# Substitutions in a minibinder against CTP synthase

The starting design was a 73-residue minibinder modelled against CTP synthase, the enzyme that converts UTP to CTP. Its two strands paired with a long target strand through backbone hydrogen bonds, while its two helices covered a largely hydrophobic surface formed by the target's sheet and helices. All structures and binding effects described here were computed, not measured.

Target sequence: MEDIMHIQSAFLRNVISQVILKALRKKGYQSADVELNDIFVKYSENEKKVRVHLDIDALVSRGDLMAILKQAGVL

Starting design: DSRFRIRFIGVSFEFPLDDELKKELEALKKKVKKNDDGEEENEELRNLLEKLLDDLADEIIKAIIKILAELEE

The two are predicted to dock like this:
């Protein structure tokens, strides 16, 4: 049987957003912003798998976008 | 506003489920349920989420970078 955890709380979505934003800031994206629109976790012991689904809006300045591409080696 | 809005819709990550991860997910599920019943600032819940999401955050960043790199090409 698949268990589904749908995280709808504004508090929890804010915590998750801060974790994601903190990771972006560590990589140098200082003016990025993240809005977590939806998240849920599906897991099944029979399949031995966890699946995470995310809907995220990211606001990225042109400077931060260039920094992301530079760190990825595209530039 | 000079910022770009990038929408990631339906991004999925898949991880193997072991016994330790299952215990953490069940604990999180209970705390999420309590939070939905009323606002509760719980340091334990925040720490649990941060632990669970730490590895997931790296995967999310990789997916974001990959998508942005594809857009640049």
């Amino acid at each position: 049987m698949e268990d589904i955890m749908h995280i709808q709380s504004a508090f929890l979505r804010n915590v998750i957003s801060q974790v994601i934003l903190k990771a972006l800031r560590k990589k140098g994206y200082q003016s990025a912003d993240v809005e977590l629109n939806d998240i849920f976790v599906k897991y099944s012991e029979n399949e031995k798998k966890v699946r995470v689904h995310l809907d995220i809006d990211a606001l990225v300045s042109r400077g931060d976008l260039m920094a992301i591409l530079k760190q990825a080696g595209v530039l | 506003d000079s910022r770009f809005r990038i929408r990631f819709i339906g991004v999925s990550f898949e991880f193997p489920l072991d016994d330790e991860l299952k215990k953490e997910l069940e604990a999180l599920k209970k705390k999420v349920k309590k939070n939905d019943d009323g606002e509760e600032e719980n340091e334990e819940l925040r720490n649990l989420l941060e632990k669970l999401l730490d590895d997931l955050a790296d995967e999310i960043i990789k997916a974001i970078i990959k998508i942005l790199a594809e857009l640049e090409e």

Each design was made from the baseline, meaning the best design up to that point. Target residues are marked as such, and all others belong to the binder.

## The paired strands and their surroundings

I6F with F15Y, one substitution in each strand, appeared inconsequential for predicted binding. Both positions kept their backbone hydrogen bonds, to target A58 and V50 respectively, and the larger F6 reached target L65. Nearby, R7 gained a salt bridge with target D55 while R5 lost those with target E35 and D57, so gains and losses may have cancelled. The starting design remained the baseline.

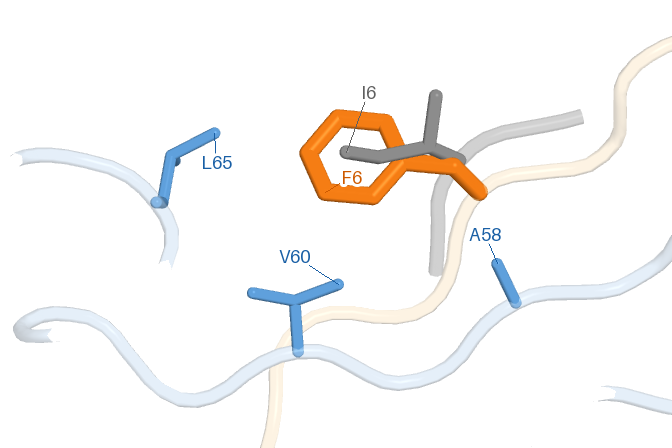
I6F beside target A58, V60 and L65, with the old side chain in gray, the new one in orange and target residues in blue. Throughout, dashed lines are the polar contacts of just the one model drawn; some don't hold up in repeat predictions, and the text doesn't count them.

The F4L and G10Q variant was predicted to leave the binder better able to bind the target, and it became the baseline. L4 kept the backbone bond to target V60 but gave up the ring's packing against target R62 and L65. G10 had bonded through its backbone to target L54 and D55, whereas Q10 lay against target D55 and hydrogen-bonded to it. Next door, I9 gained backbone pairing and packing with target I56. A better-seated strand may explain the gain, though neither substitution was tested alone.

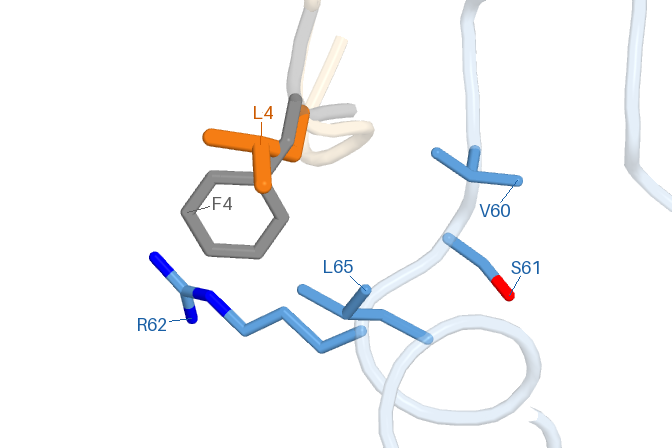
F4L with target V60, S61, R62 and L65.

The affinity prediction for I6F with N35I showed no real departure from the baseline, and neither was kept. F6 added packing against target V60 and L65, while position 35 only grazed target S9 with either side chain. Lost contacts of V11 with target L54 and of I60 with target I20 may have offset the new packing.

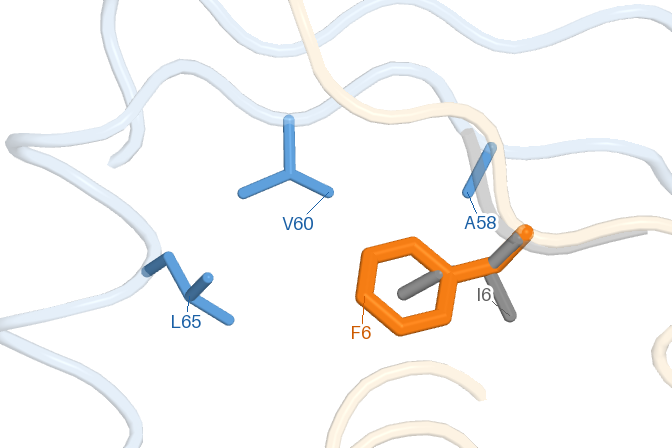
I6F with target A58, V60 and L65.

Variant F13Y, N42L and A57R, modelled against the target, showed a large loss in affinity and was dropped. It could not be placed reliably, so only the old contacts offered clues. F13 had paired with and packed against target V52, N42 had brushed target F11, and A57 had sat at the edge of target V19 and A23. A hydroxyl at 13 or a long, charged side chain at 57 could be hard to accommodate in such nonpolar surroundings.

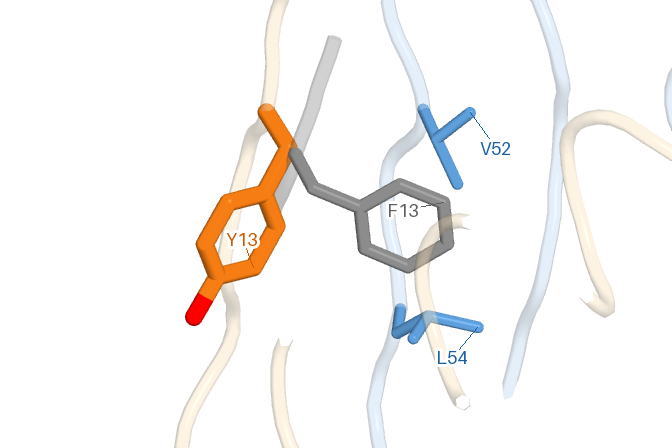
F13Y with target V52 and L54.

For L4V, K22R and L25E, predicted binding deteriorated sharply relative to the baseline, which stayed in place. No dependable bound structure emerged. Previously, L4 had paired with target V60, K22 had formed a salt bridge with target E45, and L25 had rested on target Y43 and V50. Valine and arginine preserved the general chemistry of their positions, leaving the new charge at hydrophobic position 25 as the likeliest cause.

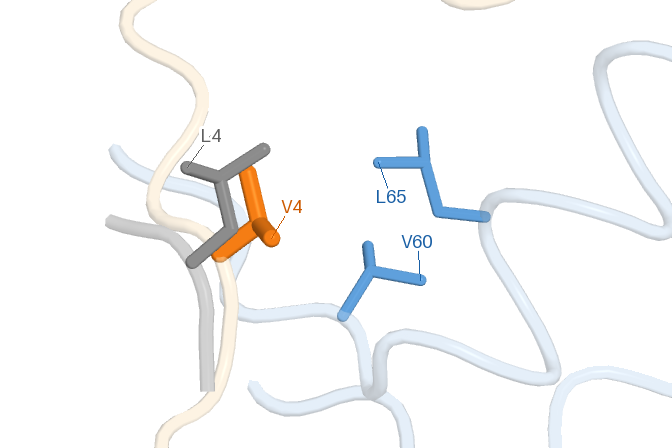
L4V with target V60 and L65.

I6F with K22E appeared detrimental to predicted binding and was not kept. The binder's placement was uncertain, but glutamate at 22 would turn the attraction to target E45 into repulsion. Because I6F had been tolerated in earlier combinations, this charge reversal seemed the more probable explanation.

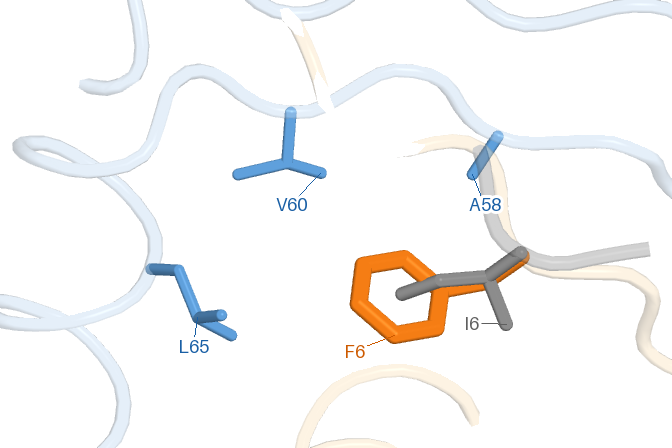
I6F near target A58, V60 and L65.

The D1V and F8V variant was expected to leave the binder less able to bind, and it was set aside. D1 had made no consistent contact, while the backbone of F8, in the loop between the strands, had bonded to target I56 and D57. A β-branched valine might have altered that loop's shape, but the modelled complex was too uncertain to tell.

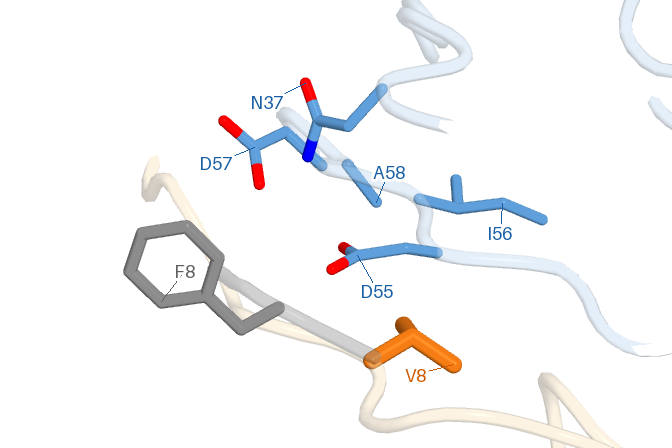
F8V, with the variant laid onto the earlier design's pose, beside target N37, D55, I56, D57 and A58.

## The helical face and the adjoining sheet

The affinity prediction for D58N with E72D, both in the second helix, was a decline, so the baseline held. Position 58 lost its negative charge and its marginal contact with target K27. Position 72 exchanged a glancing contact with target L69 for packing against target V74, and K29 came away from target M5. Weaker attraction to the target lysine may have contributed, although these small shifts gave no clear explanation.

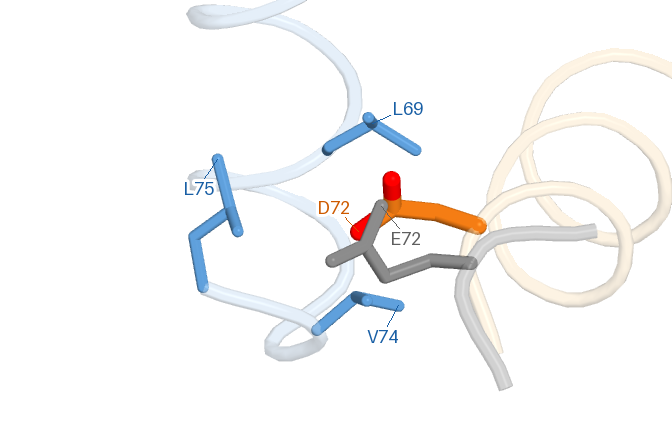
E72D with target L69, V74 and L75.

Variant D36Q, L53F and L68I, modelled against the target, showed a large gain in affinity and became the baseline. D36 had scarcely reached target S9. The longer, neutral Q36 hydrogen-bonded to the backbone of target H6, Q8 and S9 and lay against target Q8 and L12. An amide can both donate and accept hydrogen bonds, which suits exposed backbone.

In the second helix, L53 had touched target I16 and V19, whereas F53 spanned from target I16 in a helix to target I39 in the sheet. Binder position 68 moved from target L65 to target I68, and Q10 added a hydrogen bond to target H53. Both the polar anchoring at 36 and the fuller packing at 53 plausibly helped, but their contributions could not be separated.

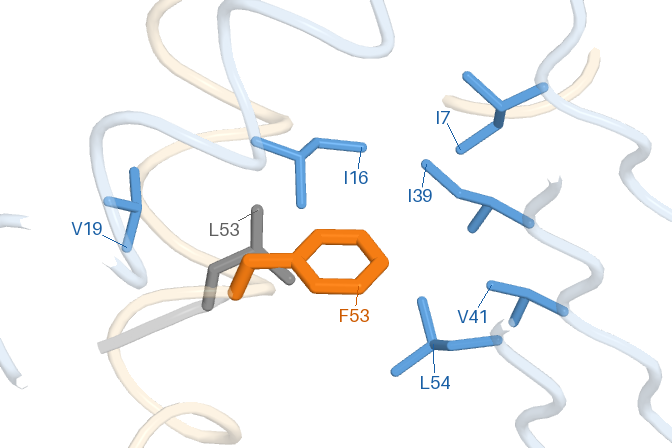
L53F among target I7, I16, V19, I39, V41 and L54.

For I6F with I9L, predicted binding improved relative to the baseline, and both were carried forward. F6 kept its backbone bond to target A58 and packed against target V60, whose side-chain contact with L4 lapsed. L9 paired and packed with target I56 as isoleucine had. Farther away, E14 gained a salt bridge with target R51 and F53 reached target I7. Earlier designs containing I6F had brought no gain, so the benefit may have depended on L9 or on the changed baseline.

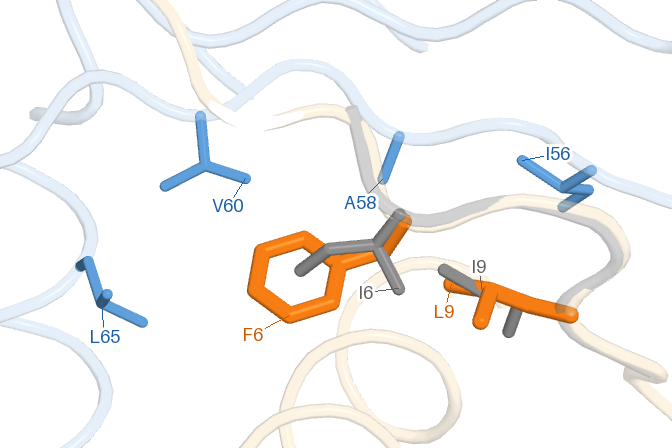
I6F and I9L with target I56, A58, V60 and L65.

R3S, F15I and K22E together appeared strongly detrimental to predicted binding and were discarded. R3 had bonded to the backbone of target S31 and lain across target L59, V60 and S61, whereas the short serine only skimmed the surface. I15 retained strand pairing but lost the ring's packing against target V50 and V52. E22 replaced the salt bridge to target E45 with a close approach of like charges, consistent with the earlier K22E design. Any of these could have contributed.

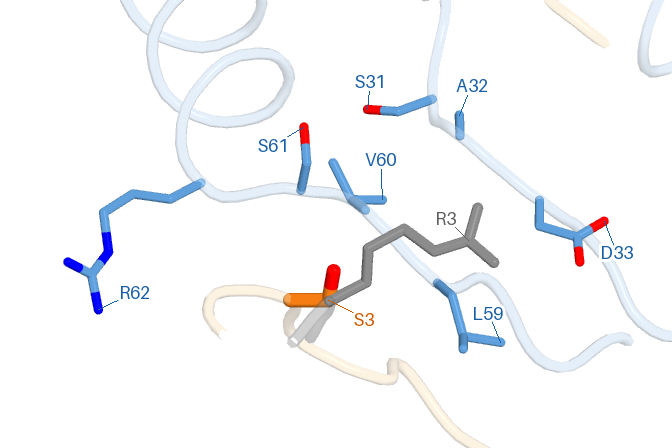
R3S with target S31, A32, D33, L59, V60, S61 and R62.

The E26Y, L45I and I65V variant was predicted to leave the binder far less able to bind, and it was not kept. Y26 lost the contact glutamate had made with target Y43, and I45 hardly reached target L12, against which leucine had packed. V65 met target A72 instead of target Y29 and I68. K29 and V32 also lost packing with target I4 and M5 respectively, suggesting that the helices had shifted into a poorer fit.

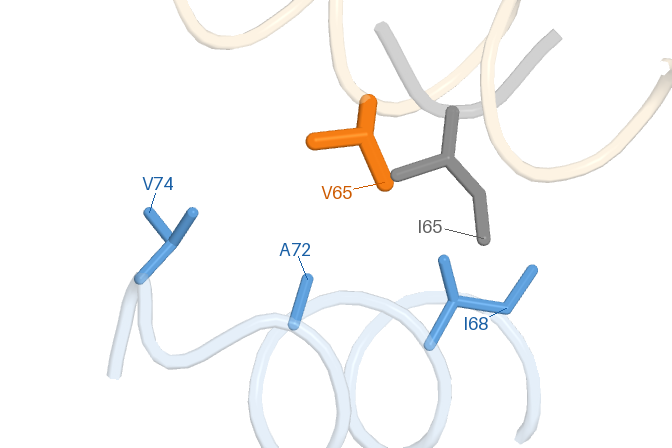
I65V, with the old binder laid onto the new pose, beside target I68, A72 and V74.

## Hydrophobic contacts and the polar rim

The affinity prediction for E41T with A57L was a decline, leaving the baseline unchanged. A57 had only brushed target A23, while leucine packed against target V19, I20 and A23. However, T41 lost the contact with target F11, F53 left target I7, and D58 lost its salt bridge with target K27. The bulk at 57 may have displaced its neighbours, though the loss at 41 could also account for the result.

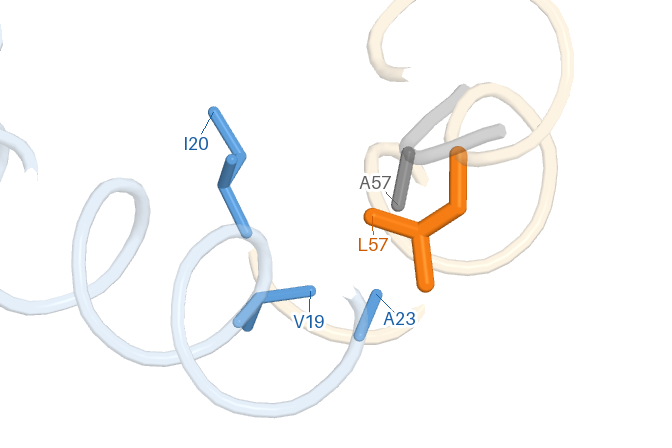
A57L with target V19, I20 and A23.

Variant V11N and L17Y, modelled against the target, showed a large loss in affinity and was dropped. Y17 kept leucine's contacts with target Y43, K48, K49 and V50 and added hydrogen bonds to the backbone of target S44 and E45. N11 stayed paired with target L54 but lost valine's packing against target L54 and I56, and L9 lost both pairing and packing with target I56. A polar side chain on this hydrophobic face probably cost more than the tyrosine could return.

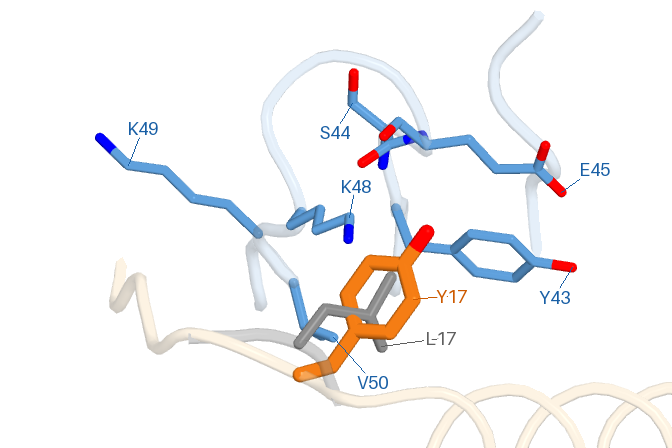
L17Y with target Y43, S44, E45, K48, K49 and V50.

For K29L, D54A and I68F, predicted binding deteriorated greatly, and the baseline was retained. K29 had formed a salt bridge with target D3 while lying along target I4 and M5, and leucine replaced these contacts with one to target I7. A54 lost only a faint contact with target V19, and F68 met target L65 and L69 instead of target I68. K22 also lost its salt bridge with target E45, and Q36 its bond to target S9. The new hydrophobic contacts apparently did not compensate for the polar ones lost.

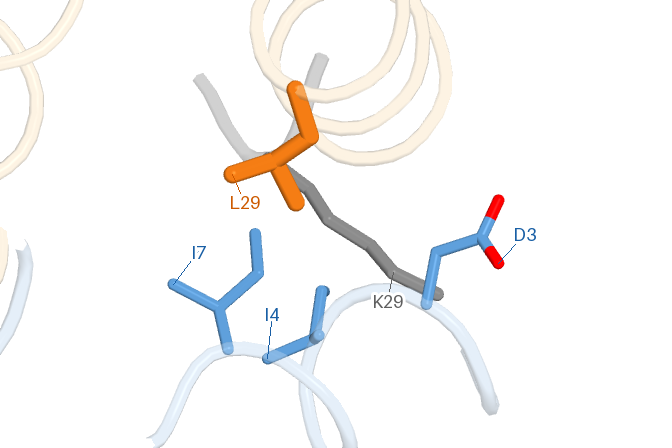
K29L, with the old binder laid onto the new pose, beside target D3, I4 and I7.

L49F with I65D appeared highly detrimental to predicted binding, and neither was kept. F49 extended leucine's contact with target L12 to target I7 and I16. D65 formed a salt bridge with target K27 and a hydrogen bond with target Y29, but gave up isoleucine's packing against target Y29 and I68. Stripping water from a carboxylate may have cost more than those bonds supplied, or F49 may have crowded the site occupied by F53.

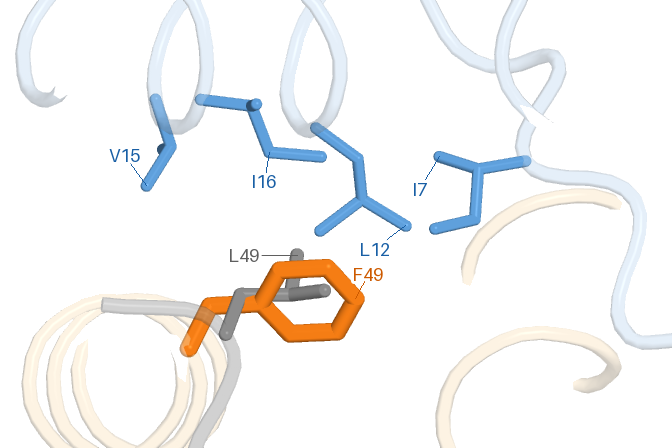
L49F with target I7, L12, V15 and I16.

The R5V and N35I variant was expected to leave the binder less able to bind, and it was set aside. V5 still rested on target L59 but could not form arginine's salt bridges with target E35 and D57. Position 35 remained peripheral, although its neighbour Q36 lost packing with target L12. Since N35I had been tolerated in an earlier combination, the missing positive charge was the likelier cause.

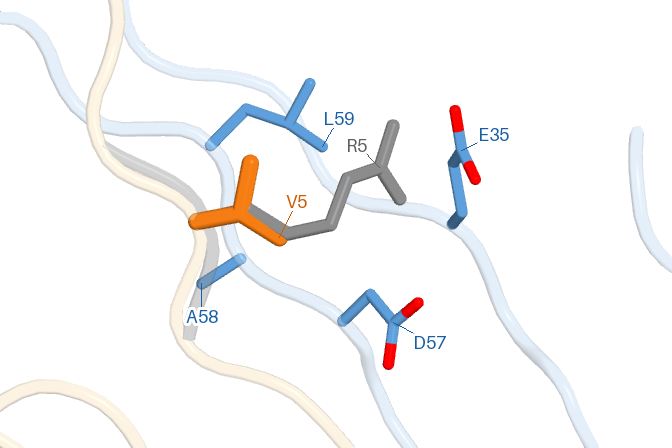
R5V with target E35, D57, A58 and L59.

## The whole interface

The best design carried F4L, I6F, I9L, G10Q, D36Q, L53F and L68I. Its interface was modelled with confidence, and it was predicted to bind far better than the starting design.

Final design: DSRLRFRFLQVSFEFPLDDELKKELEALKKKVKKNQDGEEENEELRNLLEKLFDDLADEIIKAIIKIIAELEE

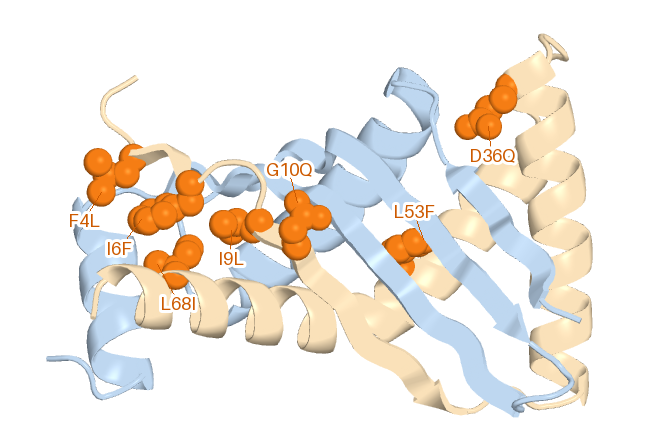
The final complex, with the target in pale blue, the binder in pale orange and side chains that differ from the start as orange spheres.

The predictions favored a binder that paired its backbone along target K48 to V60 and backed that pairing with hydrophobic side chains at F6, L9, V11, F13, F15 and L17. On the helices, they favored aliphatic residues at 25, 45, 49, 61 and 65, an aromatic ring at 53 reaching target I7, I16 and I39, and a glutamine at 36 bonding to the target backbone. Around this core, the preferred designs placed R3 across target L59 to S61 and Q10 against target H53 and D55. They also matched charges: R5 with target E35 and D57, E14 with target K49 and R51, K22 with target E45, and K29 with target D3.

Because substitutions were always combined, each single-position preference remained an inference. Taken together, the predictions argued against removing or reversing those charges, putting polar groups at hydrophobic positions such as 11, 25 and 65, and adding bulk where it disturbed neighbouring contacts.